The starting design is an antibody Fv modelled against trans-2,3-dihydro-3-hydroxyanthranilate isomerase from Actinomycetota. All structures and binding effects here are computed predictions, not measurements.

Target: MRVDIAWWDLDGTSATIDALRTHLRDGAAGPWAEVPGLRLKFWMADRDRNRWGAVMLWENDRPAELPPNLAAGLIGHPPNHRMSFEIEATVEGRYSHPGLDGLGPALET

Starting design: VH: QITLKESGPTLVKPTQTLTLTCTVSGFSLTKYYVNWIRQPPGKALEWLGVIWLLGLTDYNAAFMSRLTITKDNSKNQVVLTMNNMDPVDTATYYCARTSPDIISFDLDYWGQGTLVTVSS VL: DIQMTQSPSSLSASVGDRVTITCKASQDISNFLAWYQQKPGKAPKLLIYDARARYTGVPDRFSGSGYGTDFTFTISSLQPEDIATYFCQQTGVTTKTFGQGTKLEIK

Backbone model:
Amino acid sequence: MRVDIAWWDLDGTSATIDALRTHLRDGAAGPWAEVPGLRLKFWMADRDRNRWGAVMLWENDRPAELPPNLAAGLIGHPPNHRMSFEIEATVEGRYSHPGLDGLGPALET
Amino acid sequence: QITLKESGPTLVKPTQTLTLTCTVSGFSLTKYYVNWIRQPPGKALEWLGVIWLLGLTDYNAAFMSRLTITKDNSKNQVVLTMNNMDPVDTATYYCARTSPDIISFDLDYWGQGTLVTVSS
Amino acid sequence: DIQMTQSPSSLSASVGDRVTITCKASQDISNFLAWYQQKPGKAPKLLIYDARARYTGVPDRFSGSGYGTDFTFTISSLQPEDIATYFCQQTGVTTKTFGQGTKLEIK
């Protein structure tokens, strides 16, 4: 199980957080629900540092083919910052996403 | 059938400007990034630069004073211009496509390459 | 720039042998590493992305592993058609850097 984290520094681009938020509301999130092995994706922003990004939780390795990234299209380039980690453990909180509790090599038996 | 094909002169004299054209088929330059890479004879690959979807570019710092990459989305063409050529710039020049992924920058399709020789 | 140090520079092995090639990054690149095969006179082909994932149509004998700075490419049972030069590439930043290559020969 892997987590991918990616974000843009929007300074020097024509893209804004408000425009990117509008595109999410207009359905840019929908195609991601059908991606094989994607357990969770969330989008994130930092207005103080003018950043936009996403986190993707994969059951296995990411597939070679992904939906078009509309944020990359609007910004004109892929994310400036990217990280990927193996997930060692998960726990579900009080308002949990079903099926994510107790995963990862640290907690699985 | 995704293809990239490099075209342009195979012989250039020192100090001249090299212009190479990458013609693409099977994908849109509005959705994919195209890179220029070169390989001097018997040496490692050297990345030259990339053109992004909106026409912004990133260049290898070692070459950026001499490089210009442009594109024409309607003609499916990406053009490399490299000024002040020198015999050390003799190499096979490739264009290659960046994978559509937002996480990694694999080069999933490459052109066959064109050998450019710089000599007097 | 992220430097990629690949070893060995050349390797000679017999058909059926297990072949291992290493690549070291000058800084942490997570799993953002690709492996390419380049046959003589041809352009490179992508074999492995994200350090360990096989690209579409790549045979199971090709594998990769590693995270951070140290990466390994393995051919589990060398075949005659695997004669090529193999390169790593960091895929974590826009500036692309390649390993020096490993020339693989059948003895």

Numbering is sequential along each chain. Antibody residues carry VH or VL, and unprefixed residues belong to the target.

CDR-H1 and CDR-H2 cover the target loop from G76 to P78, while CDR-H3 reaches R62 and R82. VL lies along the strand from R82 to E86 and the loop from D61 to A64.

## Mutant 1: VH W52Y + VH F105L

Problem: VH W52 rests against H77 and P78, and VH F105 against P78 and R82. What happens when both shrink?

Solution: The calculation favors the pair, which becomes the reference, the design to beat and build on. Both positions keep their partners, and VH I102 gains W8, though VH D106 loses its salt bridge to R62. Smaller residues may fit better around P78, but this mutant cannot divide the credit.

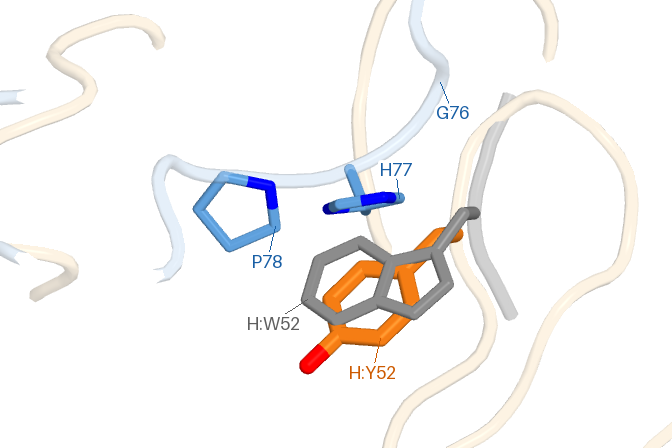
VH W52Y beside H77 and P78, with the old side chain gray, the new one orange and target residues blue. These views use one predicted model apiece and draw its polar contacts as dashes; the text counts only contacts that most of the models share.

## Mutant 2: VH I103Y + VL V93W

Problem: VH I103 touches D4, M56 and R62, and its backbone hydrogen-bonds to R82. VL V93 only grazes R82. How do aromatics fare here?

Solution: They are disfavored. The tyrosine keeps the backbone bond and trades R62 for I5 and A6, while the tryptophan remains peripheral. These contacts do not clearly explain the loss.

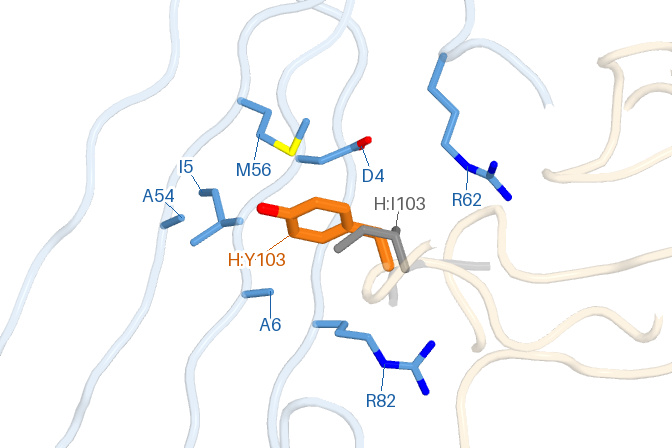
VH I103Y among D4, I5, A6, M56, R62 and R82.

## Mutant 3: VH I103E + VL R52S

Problem: VH I103 lies against D4, while VL R52 forms salt bridges with D61 and E86. What if one turns acidic and the other neutral?

Solution: The calculation strongly disfavors this. The glutamate loses the isoleucine's contacts and puts negative charge near D4, and the serine makes neither salt bridge. Both electrostatic changes probably hurt.

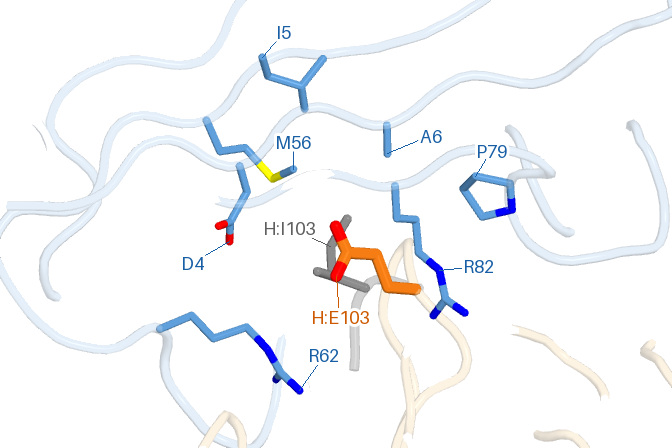
VH I103E with D4, M56, R62 and R82.

## Mutant 4: VH Y52L

Problem: VH Y52 spans H77 and P78. Can leucine do the same job?

Solution: Leucine is disfavored. It keeps H77 but loses P78, suggesting that a flat aromatic face suits the proline ring better than a branched chain does.

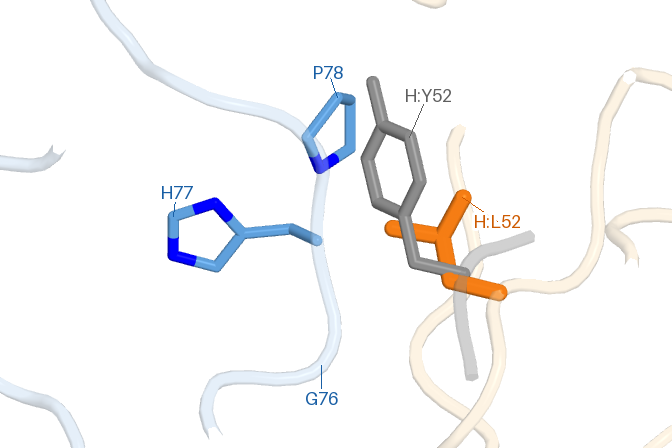
VH Y52L beside G76, H77 and P78.

## Mutant 5: VH K31D + VH Y52W + VH I102S

Problem: VH K31 has no lasting target contact, VH Y52 meets H77 and P78, and VH I102 touches W8, N69 and P79. What does changing all three do?

Solution: The trio is favored and becomes the reference. The aspartate makes no steady contact, the tryptophan keeps both partners, and the serine sits against R62. VH D101 exchanges its R62 salt bridge for P68 and the N69 backbone. A resettled CDR-H3 may explain the gain, though no mutation is isolated.

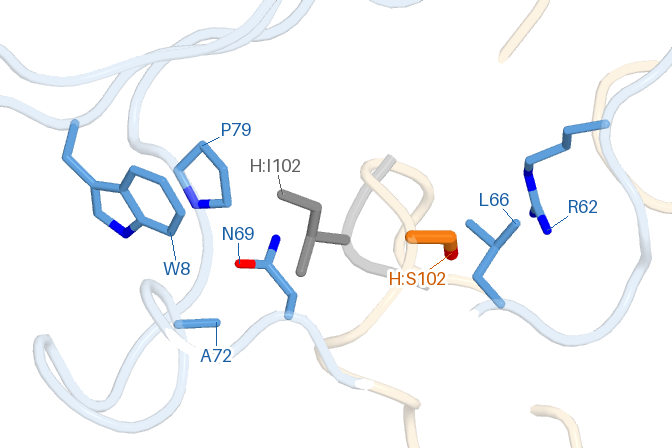
VH I102S with W8, R62, N69 and P79.

## Mutant 6: VH P100L

Problem: VH P100 just brushes N69 and A72. How does leucine compare?

Solution: The calculation disfavors it. Leucine hardly reaches N69, and neighbouring contacts shuffle, with VH S102 leaving R62 and VH I103 trading its packing against A6 and R82 for M56. Proline's rigidity may help shape the loop.

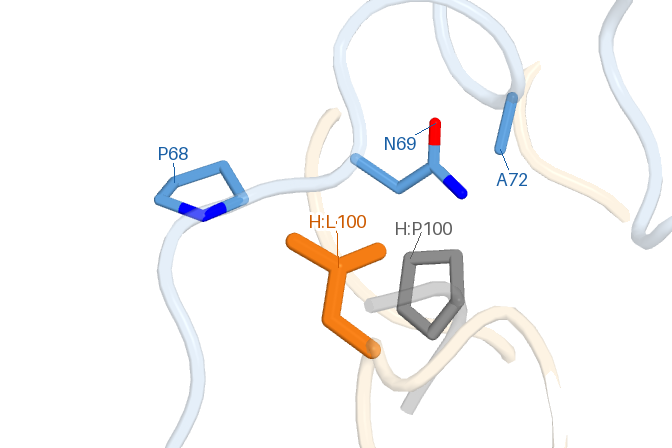
VH P100L near P68, N69 and A72.

## Mutant 7: VH W52Y + VL F32Y

Problem: VH W52 covers H77 and P78, and VL F32 lies along R82, M83 and S84. What if both become tyrosine?

Solution: This pair is disfavored. Both rings keep their partners, and VL Y32 adds a hydrogen bond to the M83 backbone, but VH L53 loses its packing and backbone bond with G76. That loss may outweigh the new bond.

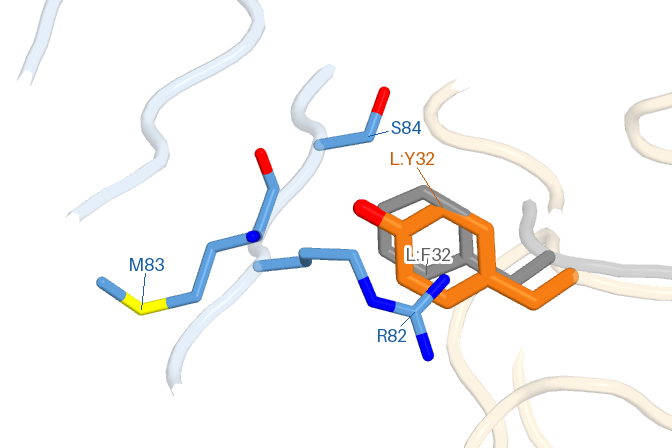
VL F32Y along R82, M83 and S84.

## Mutant 8: VH D101W + VH I103V

Problem: VH D101 touches P68 and hydrogen-bonds to the N69 backbone, while VH I103 meets D4, A6 and R82. What comes of enlarging one and trimming the other?

Solution: The result is disfavored by the calculation. Tryptophan spreads over L66, P68 and N69 without the hydrogen bond. Valine keeps its backbone bond to R82 but packs only against D4. Either loss could be responsible.

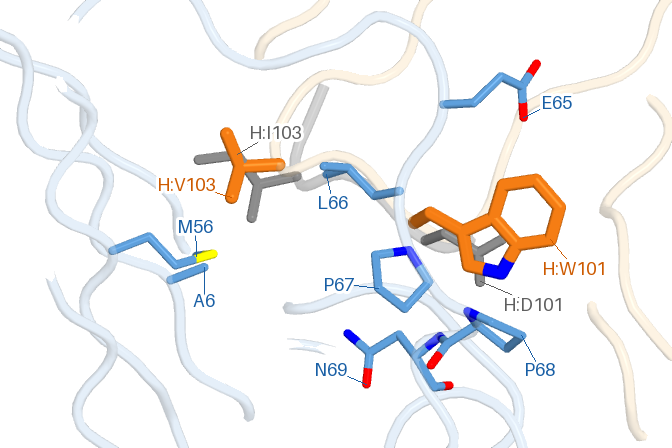
VH D101W + VH I103V with A6, L66, P68 and N69.

## Mutant 9: VH Y33L + VH S102K + VL V93W

Problem: VH Y33 leans on H77 and P78, VH S102 touches R62, and VL V93 skims R82. How does the interface take these replacements?

Solution: They are strongly disfavored, and no reliable bound arrangement emerges. Lysine near the positive R62 and a missing ring at P78 are plausible causes, but there are no contacts to check.

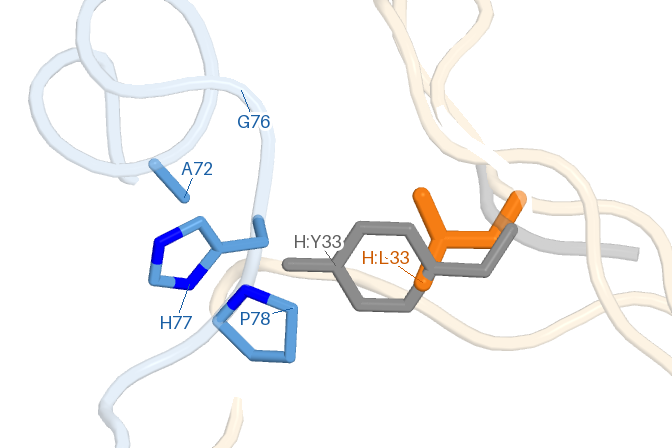
VH Y33L with A72, G76, H77 and P78.

## Mutant 10: VH D101V

Problem: VH D101 still holds P68 and the N69 backbone. Would a hydrophobic residue of similar size serve?

Solution: The calculation disfavors valine by a wide margin. It touches L66, P67 and P68, but the N69 bond disappears and VH S102 leaves R62. Extra nonpolar contact seems a poor substitute for aspartate's hydrogen bond, consistent with mutant 8.

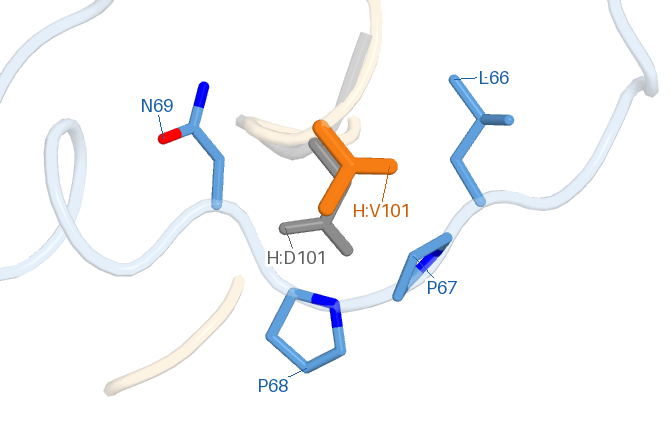
VH D101V beside L66, P67, P68 and N69.

## Mutant 11: VH S104Y + VL S30L

Problem: VH S104 scarcely reaches R62, and VL S30 touches S84. What do larger side chains bring?

Solution: The combination is strongly disfavored. Tyrosine hydrogen-bonds to D4 and presses against R62 and L66, while leucine moves to M83. Meanwhile VH D101 loses P68 and N69, so the added bulk may displace more valuable interactions.

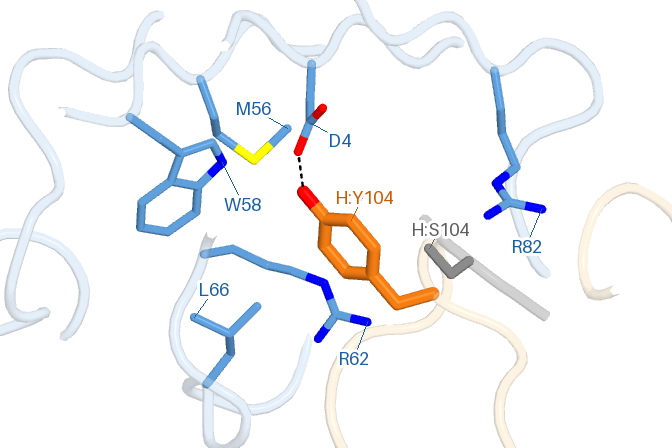
VH S104Y among D4, R62, L66 and R82.

## Mutant 12: VH W52Y

Problem: VH W52 sits against H77 and P78. What does tyrosine do on its own?

Solution: It is favored by the calculation and carried into the new reference. The ring keeps both partners, while hydrogen bonds appear from VH S104 to R62 and from the VL T91 backbone to R82. Some packing at A6 and S84 is lost. The smaller ring may let the whole Fv settle better, which points to VL F32Y as the liability in mutant 7.

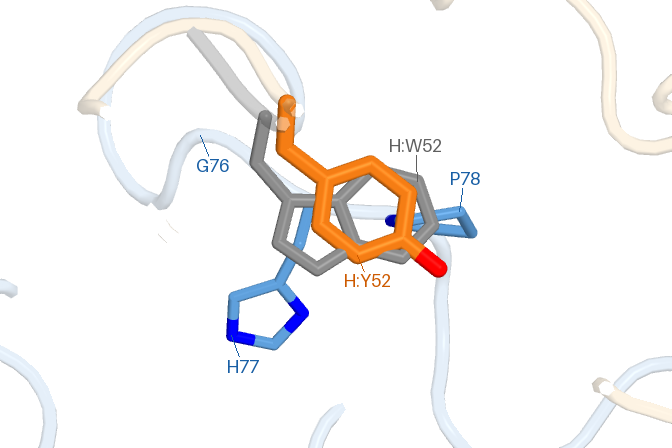
VH W52Y next to G76, H77 and P78.

## Mutant 13: VH Y52R + VL F32Y

Problem: VH Y52 contacts H77 and P78, and VL F32 contacts R82 and M83. What if both become more polar?

Solution: The calculation strongly disfavors the pair and cannot place the antibody with confidence. Arginine may be a poor replacement for a ring against P78, and VL F32Y is already suspect.

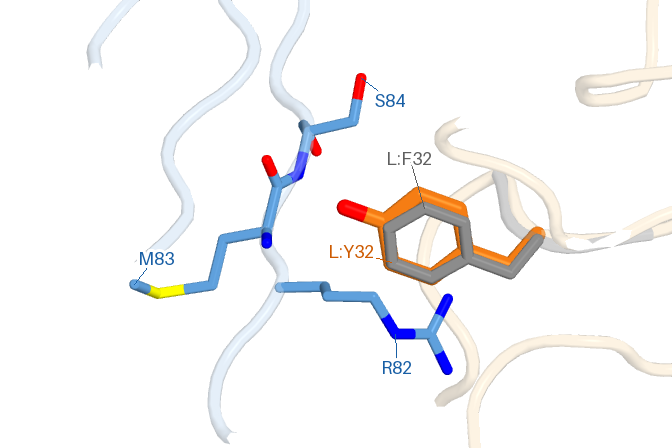
VL F32Y laid onto the reference pose, with R82, M83 and S84.

## Mutant 14: VH L105F

Problem: VH L105 sits against P78 and R82. How does the starting phenylalanine compare now?

Solution: It is strongly disfavored. The ring touches the same residues, but VH Y33 loses H77 and VH L53 loses its hold on G76. The extra bulk probably shifts VH away from this loop, suggesting that leucine contributes to the gain in mutant 1.

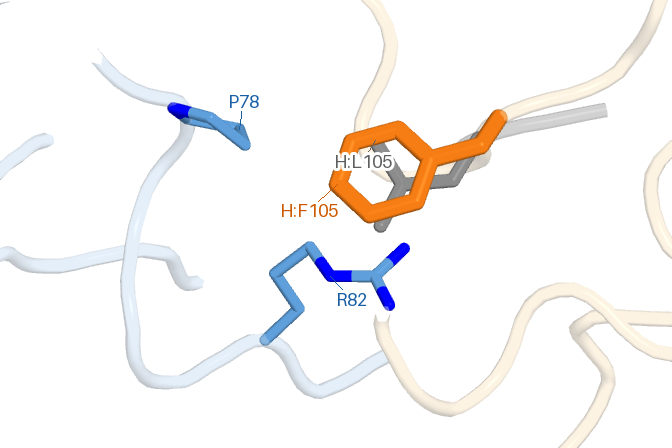
VH L105F with P78 and R82.

## Mutant 15: VH S104E + VL Y49I + VL R52Y

Problem: VH S104 hydrogen-bonds to R62, VL Y49 bonds to the backbone of R62 and A64, and VL R52 pairs with D61 and E86. Can different chemistry serve this patch?

Solution: This set is heavily disfavored, leaving no trustworthy model of the complex. Isoleucine lacks the hydroxyl for those backbone bonds and tyrosine cannot form salt bridges, so the polar network probably unravels.

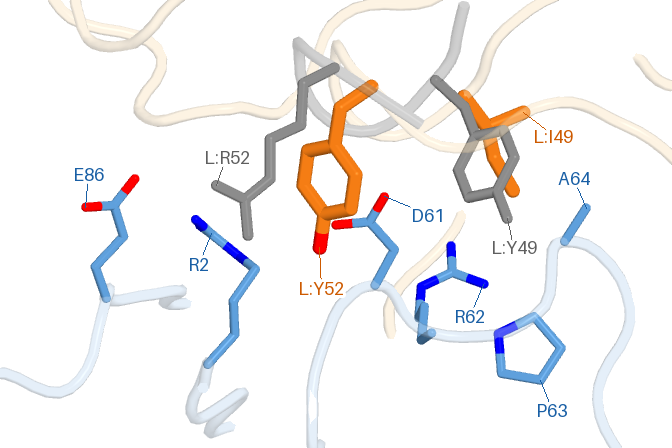
VL R52Y + VL Y49I with R2, D61, R62, A64 and E86.

## Mutant 16: VH S104G

Problem: VH S104 makes a hydrogen bond to R62. What happens without its side chain?

Solution: The calculation disfavors glycine, which only grazes R62 and R82. The missing hydroxyl is the likely cost, perhaps along with a looser loop.

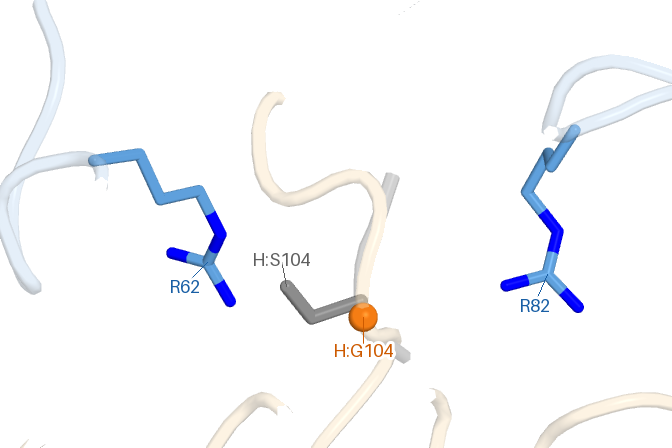
VH S104G near R62 and R82.

## Mutant 17: VH Y52A + VL F32L

Problem: VH Y52 covers H77 and P78, while VL F32 covers R82 and M83. Will smaller aliphatic residues do?

Solution: They are strongly disfavored, and the antibody's placement becomes uncertain. Removing both rings probably strips away too much packing, though their shares cannot be separated.

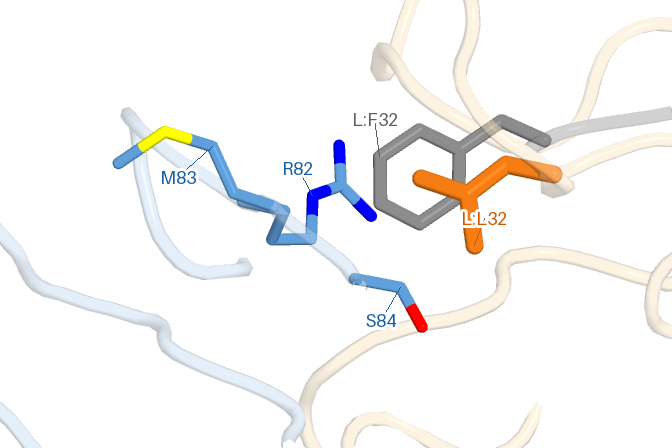
VL F32L with R82, M83 and S84.

## What the predictions favor

The best design is mutant 12, which carries VH K31D + VH W52Y + VH I102S + VH F105L. The calculation strongly favors it over the start and models its interface confidently.

Final design: VH: QITLKESGPTLVKPTQTLTLTCTVSGFSLTDYYVNWIRQPPGKALEWLGVIYLLGLTDYNAAFMSRLTITKDNSKNQVVLTMNNMDPVDTATYYCARTSPDSISLDLDYWGQGTLVTVSS VL: DIQMTQSPSSLSASVGDRVTITCKASQDISNFLAWYQQKPGKAPKLLIYDARARYTGVPDRFSGSGYGTDFTFTISSLQPEDIATYFCQQTGVTTKTFGQGTKLEIK

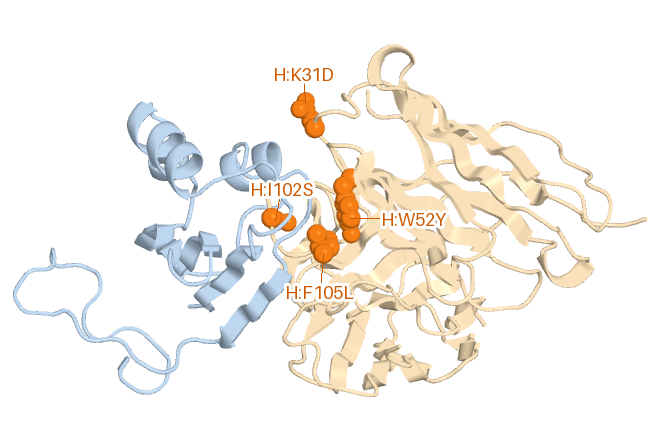
The final complex, with the target pale blue, the binder pale orange and side chains that differ from the start as orange spheres.

Around H77 and P78, the predictions favor carefully sized packing: tyrosine at VH 52, alongside VH Y33, and leucine rather than phenylalanine at VH 105. The backbone bond from VH L53 to G76 also appears worth protecting.

In CDR-H3, they favor proline at VH 100, aspartate at VH 101 for the N69 backbone, and serine at VH 104 for R62. VH S102 and VH I103 belong to the same favored arrangement, although they are tested only in combinations.

The same caveat applies in VL, where the favored design keeps VL F32 against R82 and M83, VL Y49 on the backbone of R62 and A64, and VL R52 paired with D61 and E86. VL D50 and VH D106 balance the charge of R62.

The predictions argue against placing like charges near D4 or R62, stripping away the rings that face H77 and P78, and adding bulk that gains contacts at the expense of existing hydrogen bonds.